# Residue replacements in a minibinder against a hemerythrin-like protein

The target was a hemerythrin-like domain-containing protein from Halieaceae.

Target sequence: MKRLRRDHRNLNRLFDMLEEQVARYDMDSTIEPDLLLILDIIAYLNDYPRIYHHPLEEEAIALMVERDLGDKSVNDFIHDQHQTLEQATERLSTLFNMIVNDQPVPIEQTQEALDSYLAMSRKHLQTEEERLFPVMEKVLGDAEWQVVASRLPERLDPLFAESPDDAFVELRRRM

Starting binder sequence: MTAAERRRARIREQILAILARNPDVDFSGGPYLVAVPDPDDPGRMPVIIVTRLADLDADVERRFR

Backbone model:
């Protein structure tokens, strides 16, 4: 449970940074938004949640279902939400990478895409924290979390670990 | 020309080339985000808001003083 809640705090911080950076694409010349920073944030959001955070939650729910402590419909719902979010992250990545690849993008389109993505992502995390995590804390103990961990490849957070992956060194410096 | 003026001139040239490759850009739908490599710092990709071709020099100067 500690890792899931820490991941949510880290994700919410990145959502705030991303929103702040894109909001600076206005006519105010005193603060320069950084497209490479935006792309680094999106690259993280398109990697660690998909590779580890979402699978960790889903394995925990699956174990609950195996032991008659959870409902398969909850498992299906969370999985569907994760697939939807992963697809939305990919679409956001495509949009901002168009700008880097010589394709001008209307400023309003980037703001709308980001606002939609952030609203969906924040609601998803909030739903998990309010409805899912309390149940997991109540029914899964240390032994169960060891079983869950044994079913997943070990993965350090490429940004928030003690030594970030090379791809995220610059982003880490900005945090 | 100063170094700053040369940098702005290179950036302006890059933006014009990007717009030429994208002839469907239509500023009636609002301003566009254009990302340009910084010729003096390859680790940066500055973004400029382009409102109209007629205002490009002012847009570049405002962003890259």
């Amino acid at each position: 449970m500690k890792r899931l809640r820490r991941d949510h705090r880290n994700l919410n911080r990145l959502f705030d940074m991303l929103e702040e950076q894109v909001a600076r694409y206005d006519m105010d010349s005193t603060i320069e938004p950084d497209l490479l920073l935006i792309l680094d944030i999106i690259a993280y959001l398109n990697d660690y949640p998909r590779i580890y955070h979402h699978p960790l939650e889903e394995e925990a729910i699956a174990l609950m279902v195996e032991r008659d402590l959870g409902d398969k419909s909850v498992n299906d719902f969370i999985h569907d939400q994760h697939q939807t979010l992963e697809q939305a992250t990919e679409r956001l990545s495509t949009l901002f990478n168009m700008i880097v690849n010589d394709q001008p993008v209307p400023i309003e389109q980037t703001q709308e895409a980001l606002d939609s993505y952030l609203a969906m992502s924040r609601k998803h995390l909030q739903t998990e924290e309010e409805r899912l995590f309390p149940v997991m804390e109540k029914v899964l103990g240390d032994a169960e979390w060891q079983v869950v961990a044994s079913r997943l490849p070990e993965r350090l957070d490429p940004l928030f670990a003690e030594s970030p992956d090379d791809a995220f060194v610059e982003l880490r410096r900005r945090m | 020309m100063t170094a700053a003026e040369r940098r702005r001139a290179r950036i302006r040239e890059q933006i014009l080339a990007i717009l030429a490759r994208n002839p469907d850009v239509d500023f009636s739908g609002g301003p566009y985000l254009v990302a340009v490599p910084d010729p003096d710092d390859p680790g940066r990709m500055p973004v400029i808001i382009v409102t109209r071709l007629a205002d490009l020099d002012a847009d570049v100067e405002r962003r890259f003083r």

All structures and binding outcomes here were computer predictions, not measurements.

Trial 1. With I18N, V25A and R62T on the binder, predicted affinity fell far below that of the starting design, which remained the parent sequence. Binder I18 had rested against target D102 and P104, and binder V25 against P104, while R62 only grazed the target. The variant could not be placed reliably, so its contacts were unknown. Stripping nonpolar surface from around the P104 ring was a plausible cause.

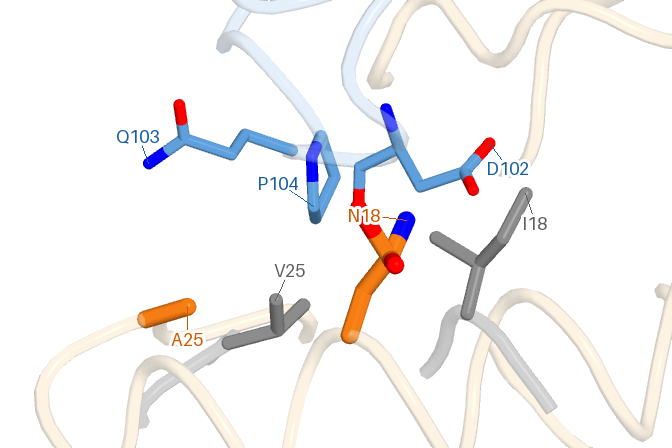
I18N and V25A near target D102, Q103 and P104, with old side chains in gray, new ones in orange and target residues in blue. Here and below, any dashes link polar atoms that lie close in one sampled model; some don't hold up in repeat predictions, and the text doesn't count them.

Trial 2. Adding R44G, M45I and V47P left predicted binding about the same, and the parent sequence was retained. The binder lost the salt bridge from R44 to target E32 and the packing of V47 against target Y25 and L35. In exchange, binder I45 settled against target L36, and binder P31 reached target M27. These gains may have offset the losses, or the lost contacts may have mattered little.

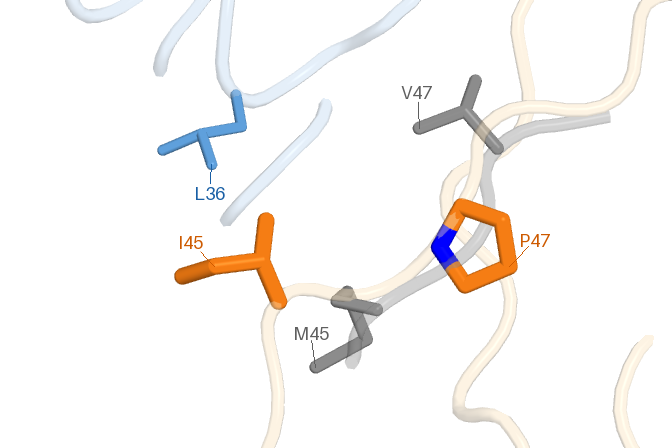
M45I and V47P with target L36, the old binder overlaid on the new pose.

Trial 3. With R63Q and F64L, modelled binding got better, and this variant became the parent sequence. Both replacements lay at the binder's C-terminal end. R63 had brushed target E32, but neither new side chain made a lasting contact. Elsewhere, binder M45 came to lie against target V100. That hydrophobic pairing may have helped, although the contacts did not show why either replacement would produce it.

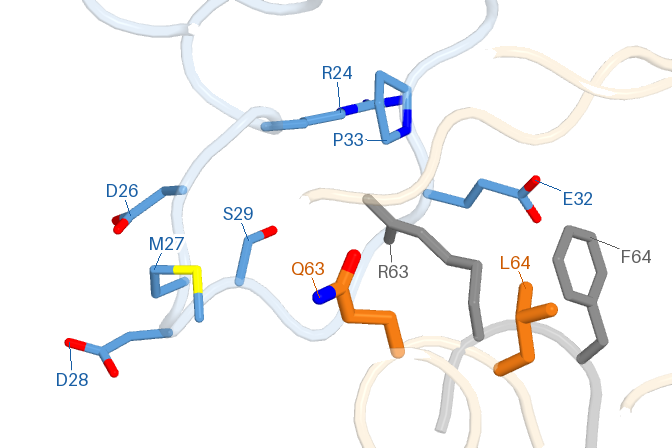
R63Q and F64L with target R24, D26, M27, D28, S29, E32 and P33.

Trial 4. The G29K and L33V variant's affinity probably rose above that of the parent sequence, and both replacements were carried forward. In the binder's first strand, V33 kept leucine's contacts with target Y25, I99 and I107 and its backbone hydrogen bond to V105, but fell short of T110. Binder K29 had no stable partner. Binder V47 shifted from target Y25 to P33, and binder A35 left target I99. Valine favors strands and may have seated this one better, though its effect was not isolated.

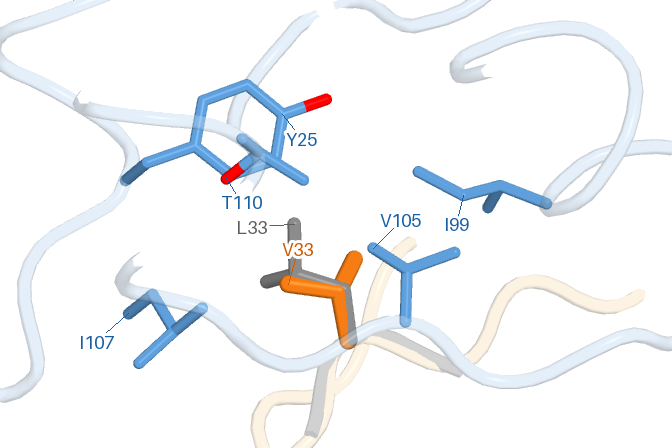
L33V among target Y25, I99, V105, I107 and T110.

Trial 5. With A3P, P31R and A35G, predicted affinity decreased sharply, and the variant was dropped. Binder R31 kept the backbone hydrogen bond to target I107 but lost proline's packing against it. Binder G35 gained a backbone bond to target I99, and P3 lay away from the interface. Despite some new packing elsewhere, binder I18 left target D102 and P104, and binder N22 lost its bond to D102. Those losses may have been costly, as may a proline in a helix and a flexible glycine in a strand.

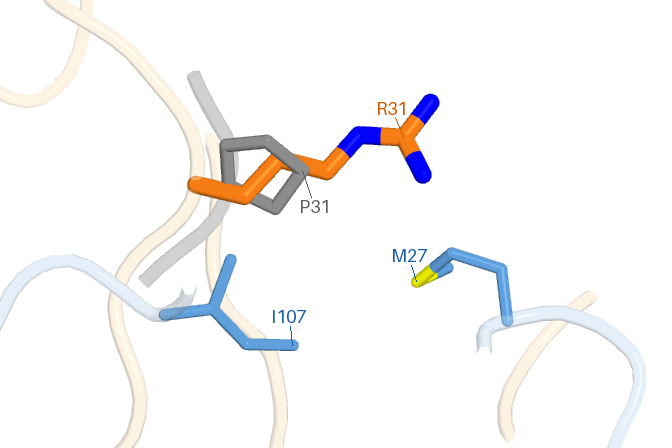
P31R beside target M27 and I107.

Trial 6. Adding Y32R and Q63R made predicted binding weaker, so neither was kept. Binder R32 lay along target P104, V105 and P106, just as the tyrosine had. Binder R63 even gained hydrogen bonds to the target backbone at R24, D26, S29 and I31. The contacts alone therefore did not explain the decline, but an aromatic ring may have covered that proline-rich surface better than a flexible, charged chain.

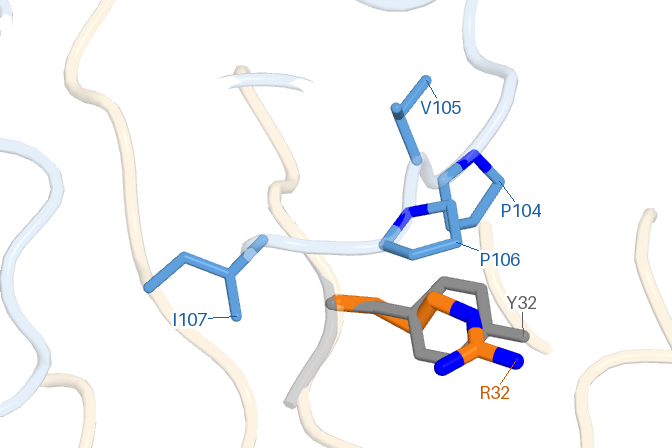
Y32R along target P104, V105, P106 and I107.

Trial 7. With V33L, M45I and I49N, modelled binding got much worse, and the parent sequence stood. Binder L33 reached target T110 again, whereas I45 held target L36 but lost V100. In the binder's second strand, N49 hydrogen-bonded to the backbone of target Y25 while still touching M27 and I107. Burying a polar amide against those hydrophobic residues may have cost more than the bond returned.

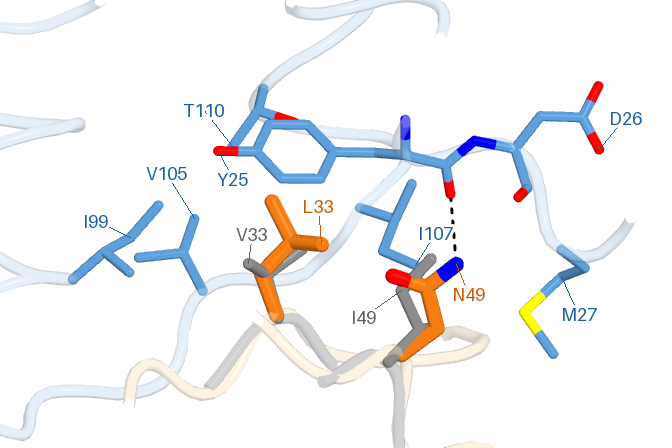
V33L and I49N with target Y25, D26, M27, I99, V105, I107 and T110.

Trial 8. The R44M, I49V and L64I variant's affinity probably sank below that of the parent sequence, and it was set aside. Binder V49 preserved the contacts with target M27 and I107, and position 64 lost only a glancing contact. Uncharged M44 could not maintain the salt bridge to target E32. That was the clearest loss, but the same bridge had vanished in trial 2 without a net penalty, so it was an uncertain explanation.

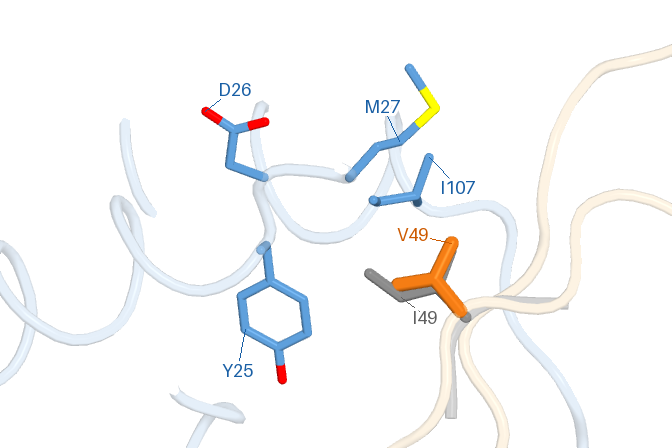
I49V near target Y25, D26, M27 and I107.

Trial 9. With P31R and I48V, computed affinity decreased, and the parent sequence was unchanged. As in trial 5, binder R31 touched target M27 and kept the backbone bond to I107 without packing on it. Binder V48 met target P33 and L35, while its neighbor V47 lost P33. In this setting, arginine had given up a nonpolar contact and found no acidic partner, which may have accounted for the decline.

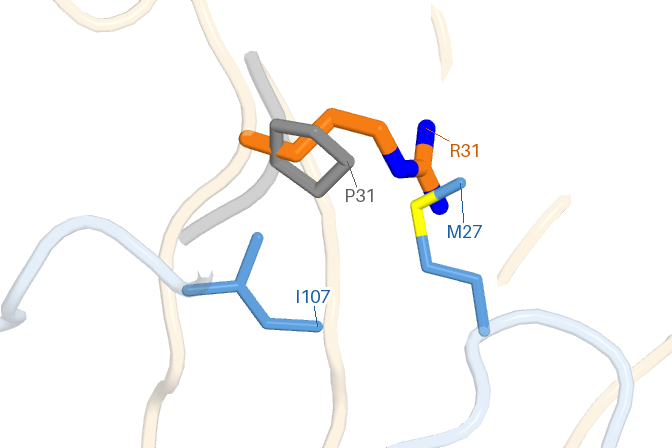
P31R with target M27 and I107.

Trial 10. Adding I18T, R62G and L64N weakened predicted binding, and they were discarded. In the binder's first helix, T18 still touched target D102 and P104 and added a hydrogen bond to D102. Positions 62 and 64 lost faint contacts, and binder T51 left target M27. New contacts, including a salt bridge from binder R7 to target E32, did not compensate. Threonine may have covered P104 less well than isoleucine, or glycine may have loosened the second helix.

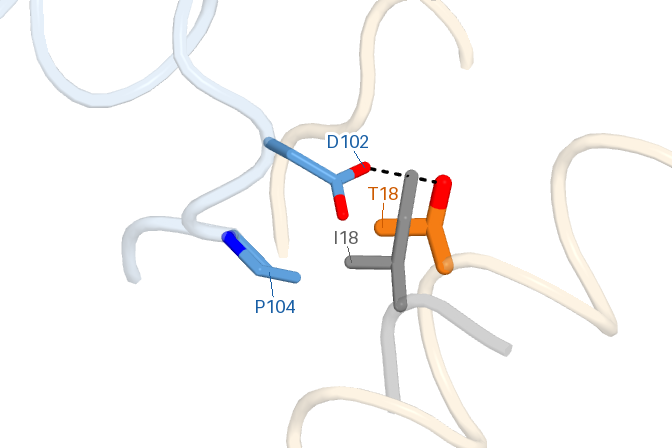
I18T beside target D102 and P104.

Trial 11. With L19V and P31F, modelled binding got far worse, and neither was carried forward. Binder V19 lost leucine's slight touch on target P104. Binder F31 kept target M27 and the backbone bond to I107, but no longer packed on I107, so a larger hydrophobic group did not reproduce proline's fit. Binder F27 reached target P104, yet binder R44 lost target E32 and binder V47 lost target L35, suggesting a wider disturbance.

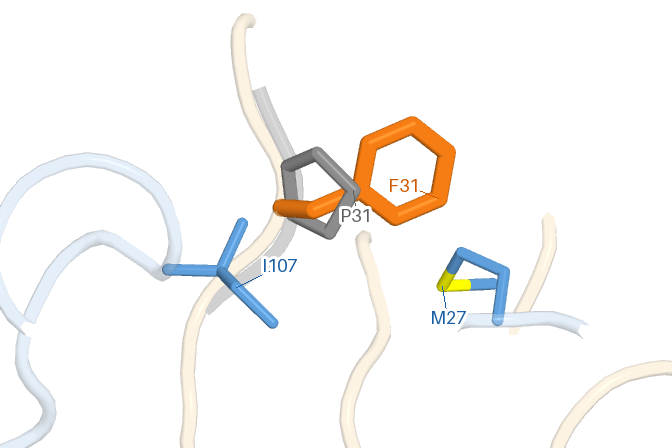
P31F next to target M27 and I107.

Trial 12. The V33S, V34I and G43K variant's affinity probably sank far below that of the parent sequence, which was retained. No dependable binding arrangement emerged. Binder V33 had nestled among target Y25, I99 and I107, binder V34 had touched target P104, and binder G43 had skimmed target L36. A small, polar serine in that hydrophobic cluster was the likeliest problem, although the other replacements could have contributed.

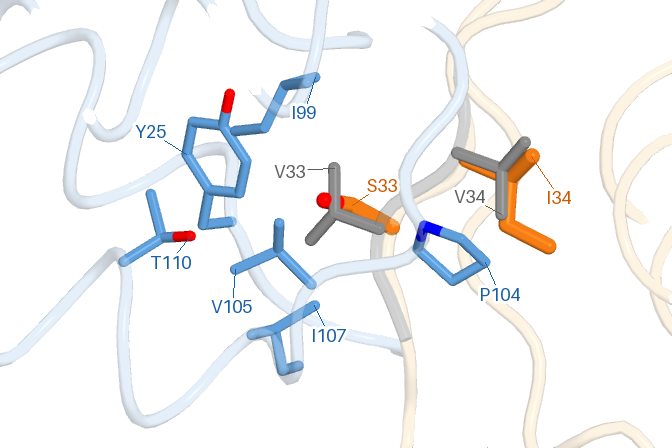
V33S and V34I with target Y25, I99, P104, V105, I107 and T110.

Trial 13. With V25I and V33L, predicted affinity decreased, and both valines stayed. Binder I25 touched target P104 as before, and binder L33 added target T110. The contacts exchanged in trial 4 also reverted: binder A35 returned to target I99, and binder V47 moved from target P33 back to Y25. The extra contacts brought no net benefit, consistent with valine fitting position 33 better, though V25I could have shared the blame.

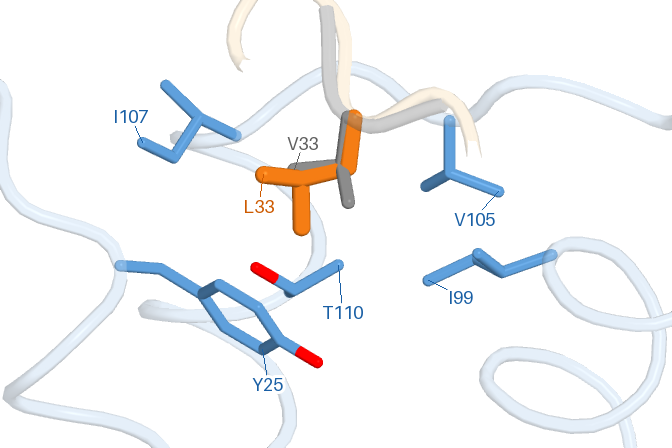
V33L among target Y25, I99, V105, I107 and T110.

Trial 14. Adding Y32I, T51Y and R62M made predicted binding much weaker, and the variant was dropped. Binder I32 touched target P104 and V105 but missed P106. Binder positions 49, 51 and 62 all lost contact with target M27, and binder V33 left target Y25. Gains at target E32, D34 and L35 did not make up for this. As in trial 6, the result suggested that tyrosine's broad ring suited position 32.

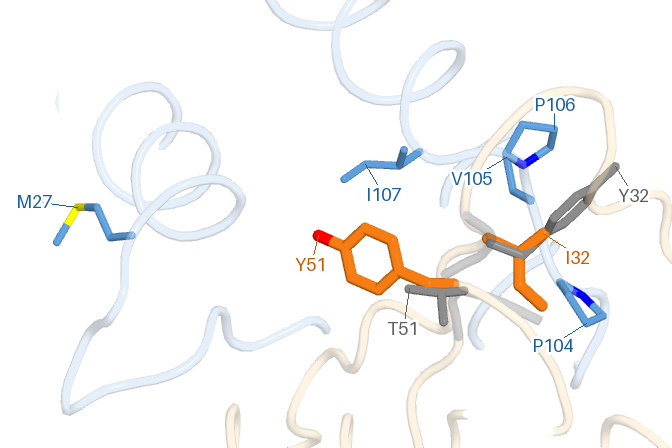
Y32I and T51Y with target M27, P104, V105, P106 and I107.

Trial 15. With N22S and V33F, modelled binding got far worse, so the parent sequence remained. Binder S22 still touched target P104, but the shorter side chain lost the hydrogen bond to the D102 backbone. Binder F33 reached target T110 and brought the same shifts at binder A35 and V47 that leucine had. Both the missing bond and excess bulk at position 33 were plausible causes.

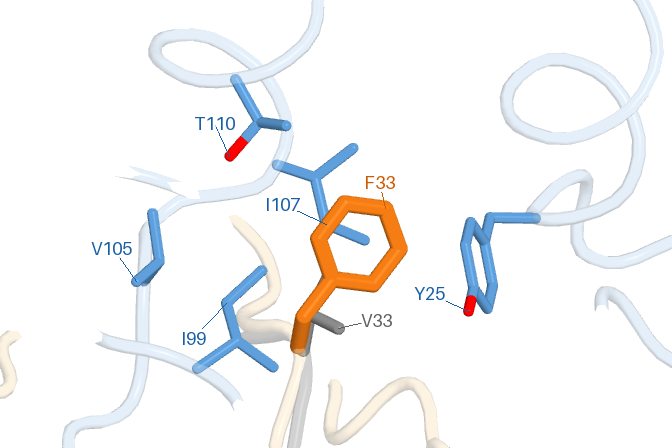
V33F among target Y25, I99, V105, I107 and T110.

Trial 16. The P31R, I49V and R52G variant's affinity probably rose above that of the parent sequence, and it became the new parent. This time binder R31 formed a salt bridge with target D26 while keeping both the packing and the backbone bond at I107. Binder V49 kept I107 and traded target M27 for Y25 and D26, while G52 made no lasting contact. Binder R7 also paired with target E32, and binder F27 took over from V25 on target P104. P31R and I49V had each appeared in variants predicted to be weaker, so the gain seemed to depend on the combination. The smaller valine or the flexible glycine may have let arginine reach D26.

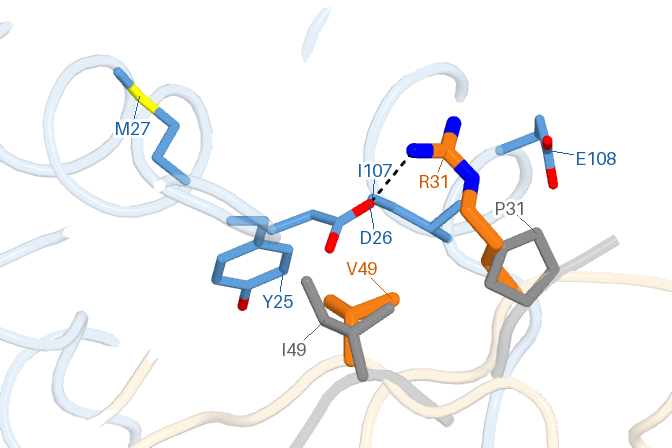
P31R and I49V with target Y25, D26, M27, I107 and E108.

Trial 17. With R44L, P46R and R65K, predicted affinity decreased greatly, and the replacements were not kept. Binder R44, despite lying near the target's positive R174, had formed a salt bridge with target D34 and a hydrogen bond to the E32 backbone, and leucine made neither. Binder K65 lost arginine's hold on target T30 and E32. Binder R46 gained a salt bridge to E32, but those from binder R7 and R31 disappeared. One new charge pair apparently could not replace the wider network.

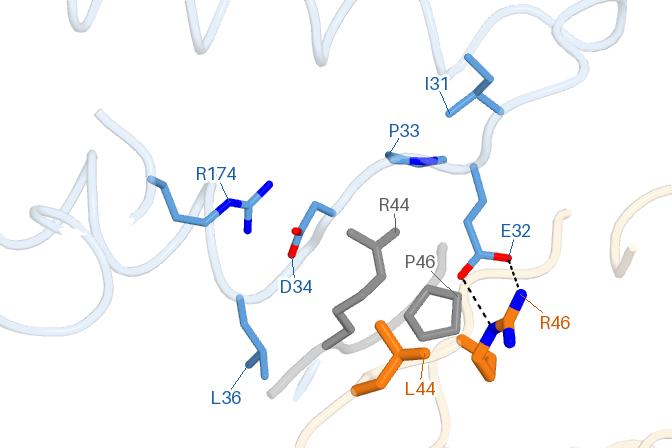
R44L and P46R near target I31, E32, P33, D34, L36 and R174.

The best design came from trial 16 and carried G29K, P31R, L33V, I49V, R52G, R63Q and F64L. Its interface was modelled with confidence, and it was predicted to bind far better than the starting design.

Final binder sequence: MTAAERRRARIREQILAILARNPDVDFSKGRYVVAVPDPDDPGRMPVIVVTGLADLDADVERQLR

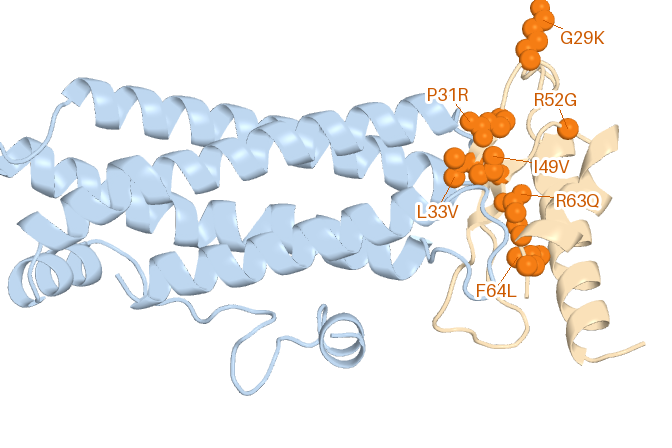
The final complex, with the target in pale blue, the binder in pale orange and side chains that differ from the start as orange spheres.

Since replacements always came in groups, preferences at single positions remained inferences. The predictions favored a binder anchored by backbone hydrogen bonds from positions 31 and 33 to target I107 and V105. They favored a compact hydrophobic valine at binder position 33, facing target Y25, I99 and I107, and an aromatic tyrosine at 32, across target P104 to P106. Around target D102 and P104, they favored keeping the binder's nonpolar I18, hydrogen-bonding N22 and positively charged R21. Nonpolar side chains at binder 45, 47 and 49 covered the target surface formed by Y25, L35, L36, V100 and I107.

Along the target's acidic loop, the predictions favored well-placed arginines: in the final model, binder R31 paired with D26, R62 with D26 and D28, R7 and R65 with E32, and R44 with D34. Arginine at 31 was favored only alongside V49 and G52. The predictions argued against polar side chains at binder 18, 33 or 49, extra bulk at 33, losing the ring at 32, and removing the arginines at 44 and 65 once that network had formed.